# Side-chain replacements in a minibinder against a clostridial ASCH domain-containing protein

Target, an ASCH domain-containing protein from Clostridia: MKAITLYEPWATLVAMGEKKIETRSWATSYRGPLAIHAAASMPKWVRELCPKFAKILKIKDYNGSWLYYLEHGTGPFGKVVATCDLVACLPIRTKDELNEMAYADMGENWYVIDGNEYHFGDYTPGRYAWILKNIKPLPEPIPAKGMQRIWNWNNERMCKG

Starting minibinder, 88 residues: DDDEEEKKKFVRKLYKKILMILMQIFKPYAYKYFKKFFGGDDEDEKEEYYRKLLKLAHKLVRFILKKVFGVDDDLLDWLEKDSDDDDE

In silico complex, binder last:
């Protein structure tokens, strides 16, 4: 199965269904099953964003939240947290910072990004919106060594029906 | 107060909805028009082109809200104010 690596909290946001679009500076022609891997480390600048994400998610008790635990080093670091389907890779053409909206090119139509999703990615024009569907959190995160870009994850547990 | 805040929320939702409709209507025609007159598929020109399209859509939304929905200029100015006046 193909996989991509995201820093926490973005990996968990996907697993929770709060984040359904991954943004990258590069495009891919790959479509199909995709594992979401949480990076083994969390840079200081990412840790400092955890309170902001809590506000976006309207979490009332930050100190009891999963974001507080991530900020303090507790979470599914270095593990696959979800699987999904990569169904589209769309170039981001423009964004409207006033209305917190972005416009990705679907050919005949726009794919419009708004709401909380706008805050969970970098929608700078020229980047790409990777549309994720059928997101399934793993009941138990699976340790895996991540690699750059799209990498191959071999997990026979996902093949056992 | 609460009524004014609810009015602002409603008009902002209406602004965004009309904006999205205009952006969807214009997408194929604006691209066709640009290519006809500029003759290129340069990615930087596409970015600038869609940025200008968004600016046009904002102007049209303002016109529609003012003339059709009777929204006053003060509320429209508030809706269109970005954060550049805050501390930049």
């Amino acid at each position: 199965m193909k996989a991509i690596t995201l820093y926490e909290p973005w990996a968990t946001l996907v697993a929770m269904g709060e984040k359904k679009i991954e943004t990258r500076s590069w495009a891919t022609s790959y479509r199909g099953p995709l594992a979401i891997h949480a990076a083994a480390s969390m840079p200081k600048w990412v840790r400092e964003l955890c309170p902001k994400f809590a506000k976006i998610l309207k979490i009332k008790d930050y100190n009891g939240s999963w974001l507080y635990y991530l900020e303090h080093g507790t979470g599914p670091f270095g593990k696959v947290v979800a699987t999904c389907d990569l169904v589209a890779c769309l170039p981001i053409r423009t964004k409207d910072e006033l209305n917190e909206m972005a416009y990705a090119d679907m050919g005949e139509n726009w794919y419009v990004i708004d709401g909380n999703e706008y805050h969970f990615g970098d929608y700078t024009p020229g980047r790409y919106a990777w549309i994720l569907k059928n997101i399934k959190p793993l009941p138990e995160p699976i340790p895996a060594k991540g690699m750059q870009r799209i990498w191959n994850w071999n997990n026979e547990r996902m093949c056992k029906g | 107060d609460d009524d004014e805040e609810e009015k602002k929320k409603f008009v902002r939702k209406l602004y965004k909805k009309i904006l999205m409709i205009l952006m969807q209507i214009f997408k194929p025609y604006a691209y066709k028009y640009f290519k006809k007159f500029f003759g290129g598929d340069d990615e930087d020109e596409k970015e600038e082109y869609y940025r200008k399209l968004l600016k046009l859509a904002h102007k049209l939304v303002r016109f529609i809200l003012k003339k059709v929905f009777g929204v006053d200029d003060d509320l429209l100015d508030w809706l269109e104010k970005d954060s550049d006046d805050d501390d930049e």

The site lay on a set of target strands and their adjoining loops, covered mainly by two binder helices. Helix 1 ran across the target's M101, Y103, W110 and V112, a largely hydrophobic patch bordered by N99 and D105. Helix 2 met a more polar stretch at R93, T94 and D96, and also reached W110 and P125. All structures and effects on binding described here were predicted computationally, and none was measured.

Each design was made from, and compared with, the best one so far, called the template.

## 1. Y50A

The Y50A variant was predicted to bind the target more avidly than the starting template. On binder helix 2, Y50 had rested against the target's R93, T94 and W110, and alanine kept the same neighbours. Nearby, binder K46 and E47 came into contact with R93, and E47 gained a hydrogen bond to the backbone of target G126.

Since removing the ring added contacts around it, the tyrosine had probably been too bulky to let the helix settle against the target. This design became the template.

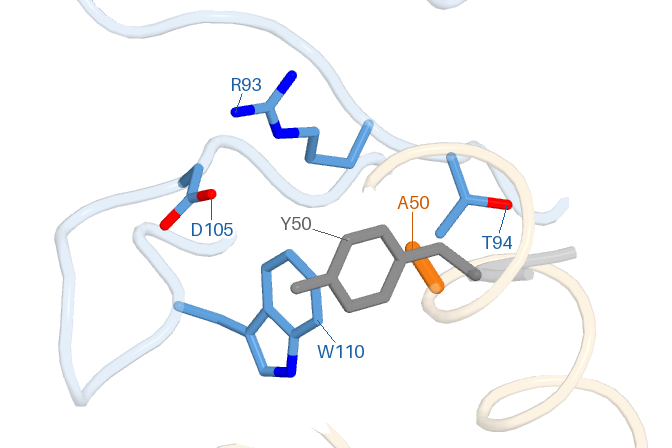
Y50A beside target R93, T94, D105 and W110, with the old side chain in gray, the new one in orange and target residues in blue. Dashes in these pictures mark polar contacts in a single prediction; the text goes by what most predictions agree on, which may be fewer bonds.

## 2. L19T+M20I+E47N

The next design carried L19T+M20I+E47N, and predicted affinity for the target improved. On helix 1, L19 had only grazed target D96, N99 and Y103, whereas threonine hydrogen-bonded to N99, a suitable partner for a small polar side chain. I20 kept the methionine's hydrophobic contacts with target M101 and V112. On helix 2, N47 stayed against target R93 and P125, exchanging the hydrogen bond to G126 for one to R93.

Elsewhere, binder K16 traded its hydrogen bond to the N99 backbone for a salt bridge with target D114. Binder Y15 met target L98, while L53 eased away from W110. The gain could not be assigned to any one replacement, and all three joined Y50A in the template.

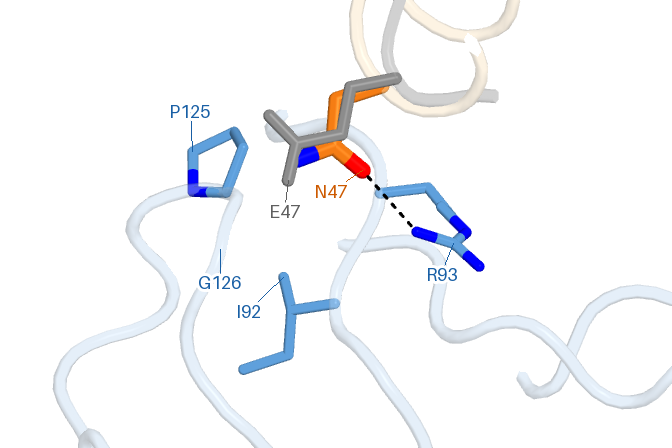
E47N among target I92, R93, P125 and G126.

## 3. D87A

With D87A, computed binding came out about equal to the template's. This position, in the binder's acidic tail, made no lasting target contact as either aspartate or alanine, so its charge appeared dispensable. The template was unchanged.

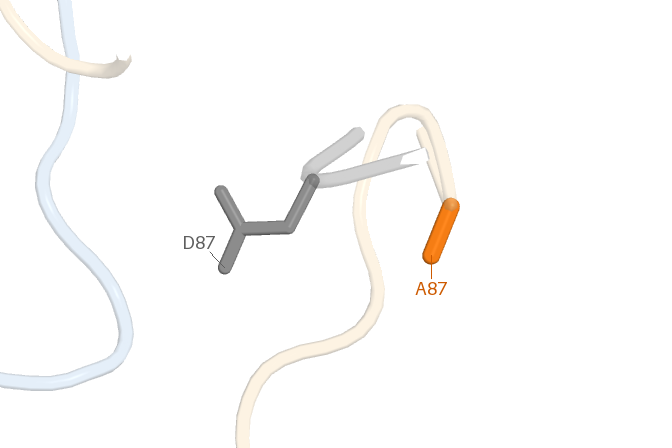
D87A, with the old binder overlaid on the new pose and no target residue near enough to draw.

## 4. L79M

The L79M variant was expected to bind about as well as the template. On helix 3, L79 had leaned on target L98, which the more flexible methionine only brushed. Binder F38 meanwhile gained contact with target W110. These shifts either offset each other or mattered little, and leucine was retained.

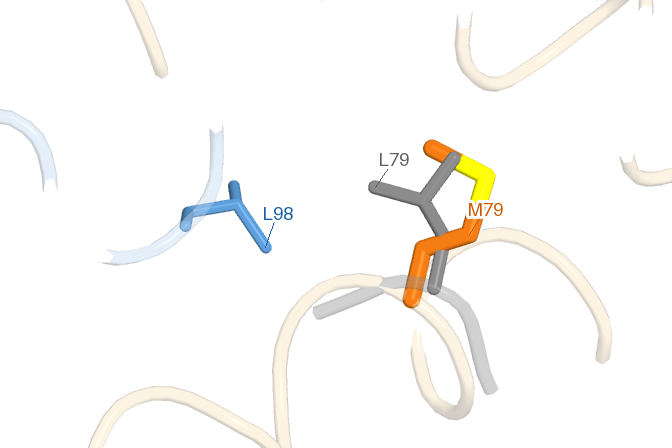
L79M next to target L98.

## 5. D86R

D86R was tried, and predicted affinity was maintained. Neither aspartate nor arginine engaged the target steadily from this tail position, which probably explained why even a charge reversal made little difference. It was not carried forward.

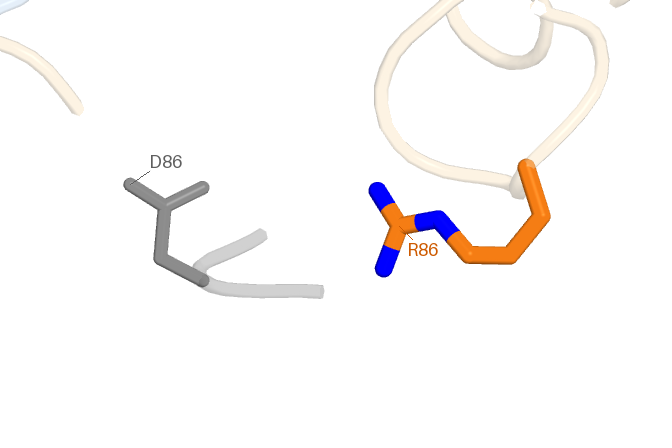
D86R, with the old binder superimposed on the new pose and no target residue within drawing range.

## 6. Q24L

With Q24L, modelled binding came out level with the template's. On helix 1, Q24 had lain against target W110 and hydrogen-bonded to its backbone. A leucine side chain cannot form that bond, and it only skimmed W110 and V112. Binder K16 also lost its salt bridge to D114, and I20 left V112, while Y31 gained contact with the target loop at G107 and E108.

The new loop contacts may have compensated, or the lost interactions may have been worth little. The template kept Q24.

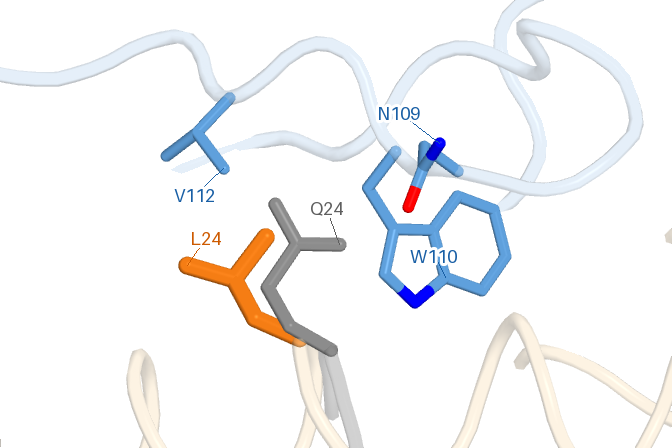
Q24L beside target N109, W110 and V112.

## 7. Y15H

The Y15H variant was predicted to bind about as avidly as the template. Histidine preserved this helix 1 position's contact with target L98 and added a hydrogen bond to N99. However, binder T19 lost its own bond to N99, so the target residue in effect changed partners. Binder L79 also left L98, and Y31 met G107 and E108. The replacement was not adopted.

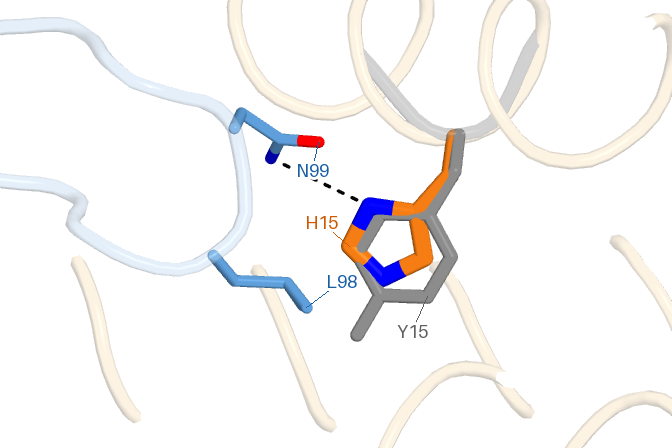
Y15H with target L98 and N99.

## 8. R51D+K67E+D86R

For R51D+K67E+D86R, computed affinity held steady. On helix 2, position 51 only grazed target T94 with either charge, and position 67 had no stable contact before or after. In the tail, R86 brushed target L98. The hydrogen bond from binder T19 to N99 disappeared, as did the contact between binder L79 and L98, suggesting that neither was essential. The template stayed as it was.

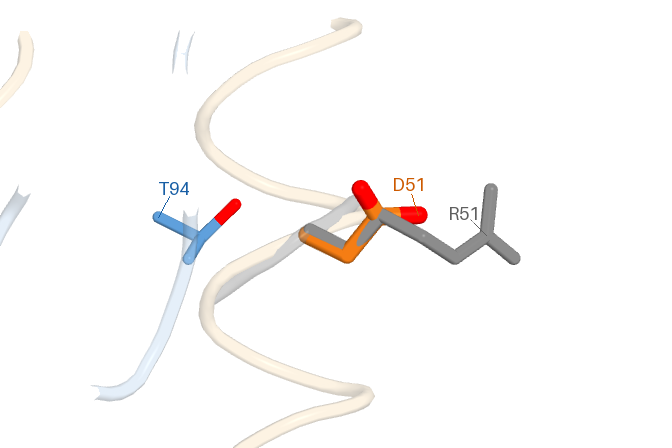
R51D, one of the three replacements, near target T94.

## 9. D3T

With D3T, predicted binding came out much the same as for the template. The position lay at the beginning of helix 1, where neither side chain made a persistent contact with the target. D3 was retained.

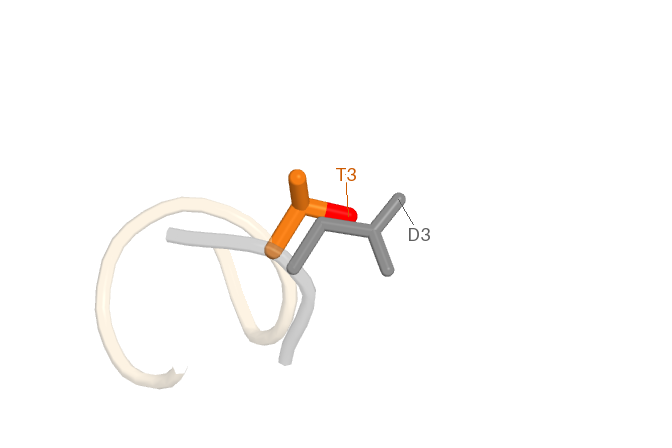
D3T, with no target residue close enough to show.

## 10. D74S

The D74S variant was expected to bind about as well as the template. Neither aspartate nor serine held a target contact from this position on helix 3. Elsewhere, target L98 gained binder E80 as a neighbour and lost H58, an exchange with no evident net effect. The template was kept.

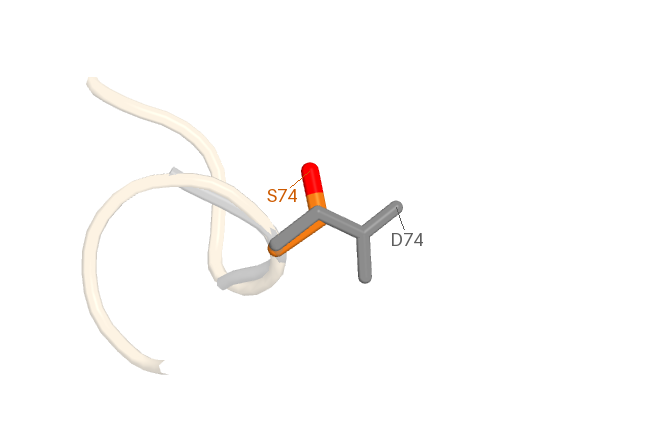
D74S, with no target residue near enough to appear.

## 11. R51D

R51D was tried alone, and modelled affinity was maintained. As in design 8, aspartate made the same glancing contact with target T94 as arginine had. A negative charge here brought no interaction with target R93, and the replacement was left out.

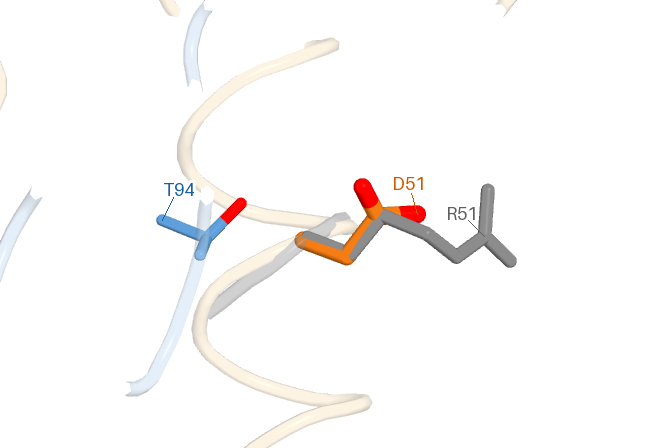
R51D on its own, beside target T94.

## 12. K16L+L54Y+S83D

With K16L+L54Y+S83D, predicted binding came out far weaker than for the template. In the template, K16 on helix 1 lay against target N99 and M101 and formed a salt bridge with D114. L54 on helix 2 contacted T94 and D96, and S83 in the tail touched L98. The variant could not be placed reliably on the target, so its new contacts were unknown.

Leucine removed a positive charge beside D114, tyrosine may have crowded T94 and D96, and aspartate may have put a charge against hydrophobic L98. None of these possibilities was isolated. The salt bridge alone seemed an insufficient explanation, since design 6 had lost it at no evident cost. All three replacements were discarded.

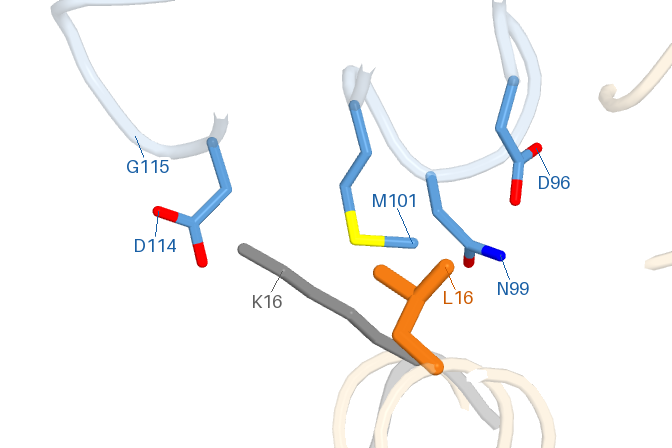
K16L, with the variant laid onto the template's pose, among target D96, N99, M101, D114 and G115.

## 13. K16Y+M23L+L53F

The K16Y+M23L+L53F variant was predicted to bind less avidly than the template. Y16 still lay against target N99 and M101, but offered D114 a neutral hydrogen bond in place of the salt bridge. Further along helix 1, L23 kept the contact with target Y103 and the backbone hydrogen bond to W110, yet lost the methionine's packing against that tryptophan. On helix 2, F53 lost the leucine's faint contact with W110. Binder Y31 gained G107 and E108.

Poorer coverage of W110 and the loss of lysine's charge were both plausible causes, which this design could not separate. The template stood.

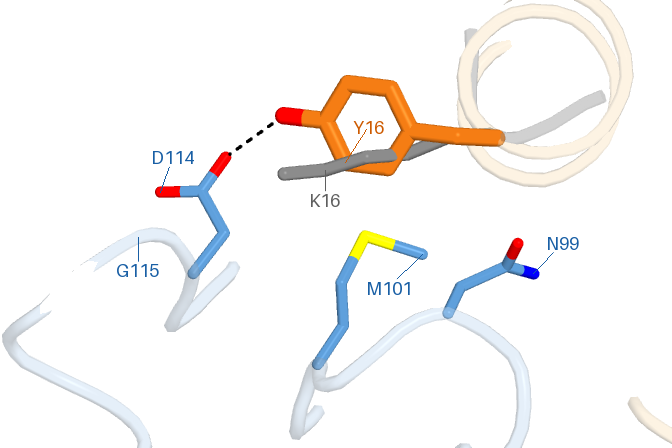
K16Y among target N99, M101, D114 and G115.

## 14. L53F

For L53F alone, computed affinity was essentially unchanged. F53 again made no steady target contact, while binder F38 reached W110 and Y31 met G107 and E108. This pointed to K16Y, M23L or their combination as the likelier source of the loss in design 13. L53 stayed in the template.

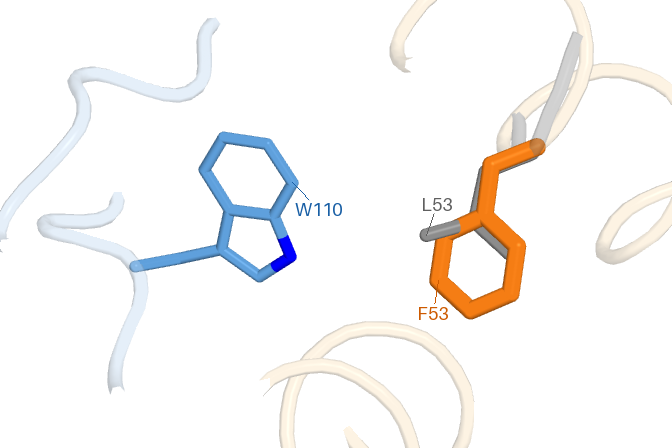
L53F with target W110.

## 15. I20L+N47L+R51Y

With I20L+N47L+R51Y, predicted binding came out about equal to the template's. L20 held target V112 but lost M101. L47 gave up the hydrogen bond to R93 while fitting against R93, P125 and G126, and Y51 merely brushed T94. Binder K16 lost D114, and Y31 again reached G107 and E108.

Nonpolar contact at position 47 may have substituted for the hydrogen bond, though the simultaneous changes left this uncertain. None of the replacements was adopted.

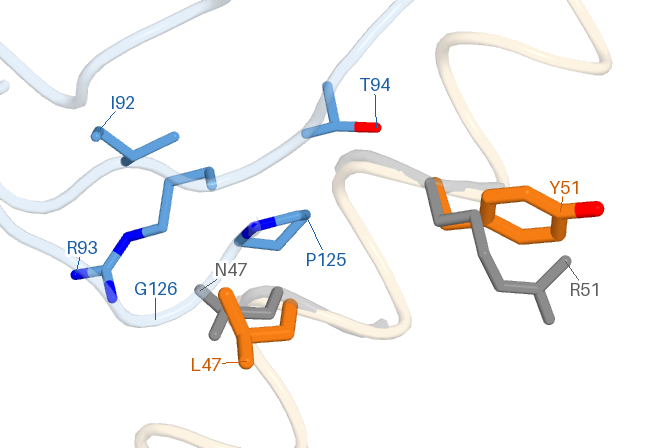
N47L and R51Y beside target I92, R93, T94, P125 and G126.

## The best design and what the target favored

The best overall was design 2, which carried L19T+M20I+E47N+Y50A relative to the start. It was predicted to bind far better than the starting minibinder, and its interface was modelled with confidence.

Final sequence: DDDEEEKKKFVRKLYKKITIILMQIFKPYAYKYFKKFFGGDDEDEKNEYARKLLKLAHKLVRFILKKVFGVDDDLLDWLEKDSDDDDE

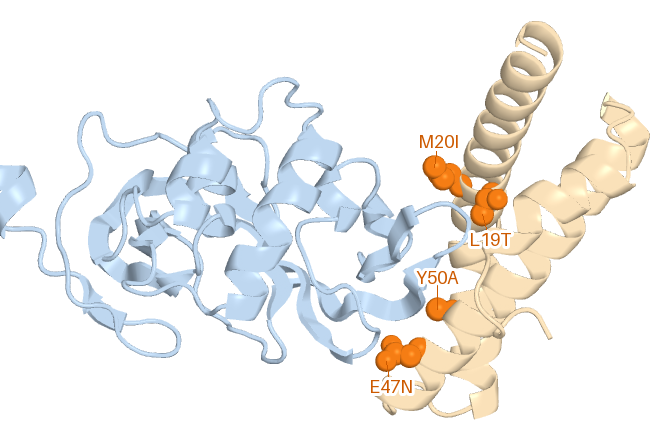
The final complex, with the target in pale blue, the binder in pale orange and side chains that differ from the start as orange spheres.

On helix 2, the predictions favored a small side chain at position 50, facing target R93, T94 and W110. Alanine there was the only replacement to improve predicted binding by itself. Around target R93, the best design used E43 for a salt bridge and N47 for a hydrogen bond, although leucine at 47 was tolerated in combination. Binder L54 and H58 covered target D96.

On helix 1, the favored arrangement had lysine at 16 near target D114, a small polar residue at 19 by N99, an aliphatic residue at 20 over M101 and V112, and methionine at 23 against Y103 and W110. Binder K27 paired with target D105 but, like E43 and H58, was never replaced, so its importance rested on modelled contacts alone.

The predictions argued against restoring tyrosine at 50 and against the combinations that replaced K16 along with M23, or with L54 and S83, although the individual culprits remained unresolved. Replacements at binder positions 15, 24, 53 and 79 offered no predicted gain, nor did changing charges at the rim of the interface or away from it.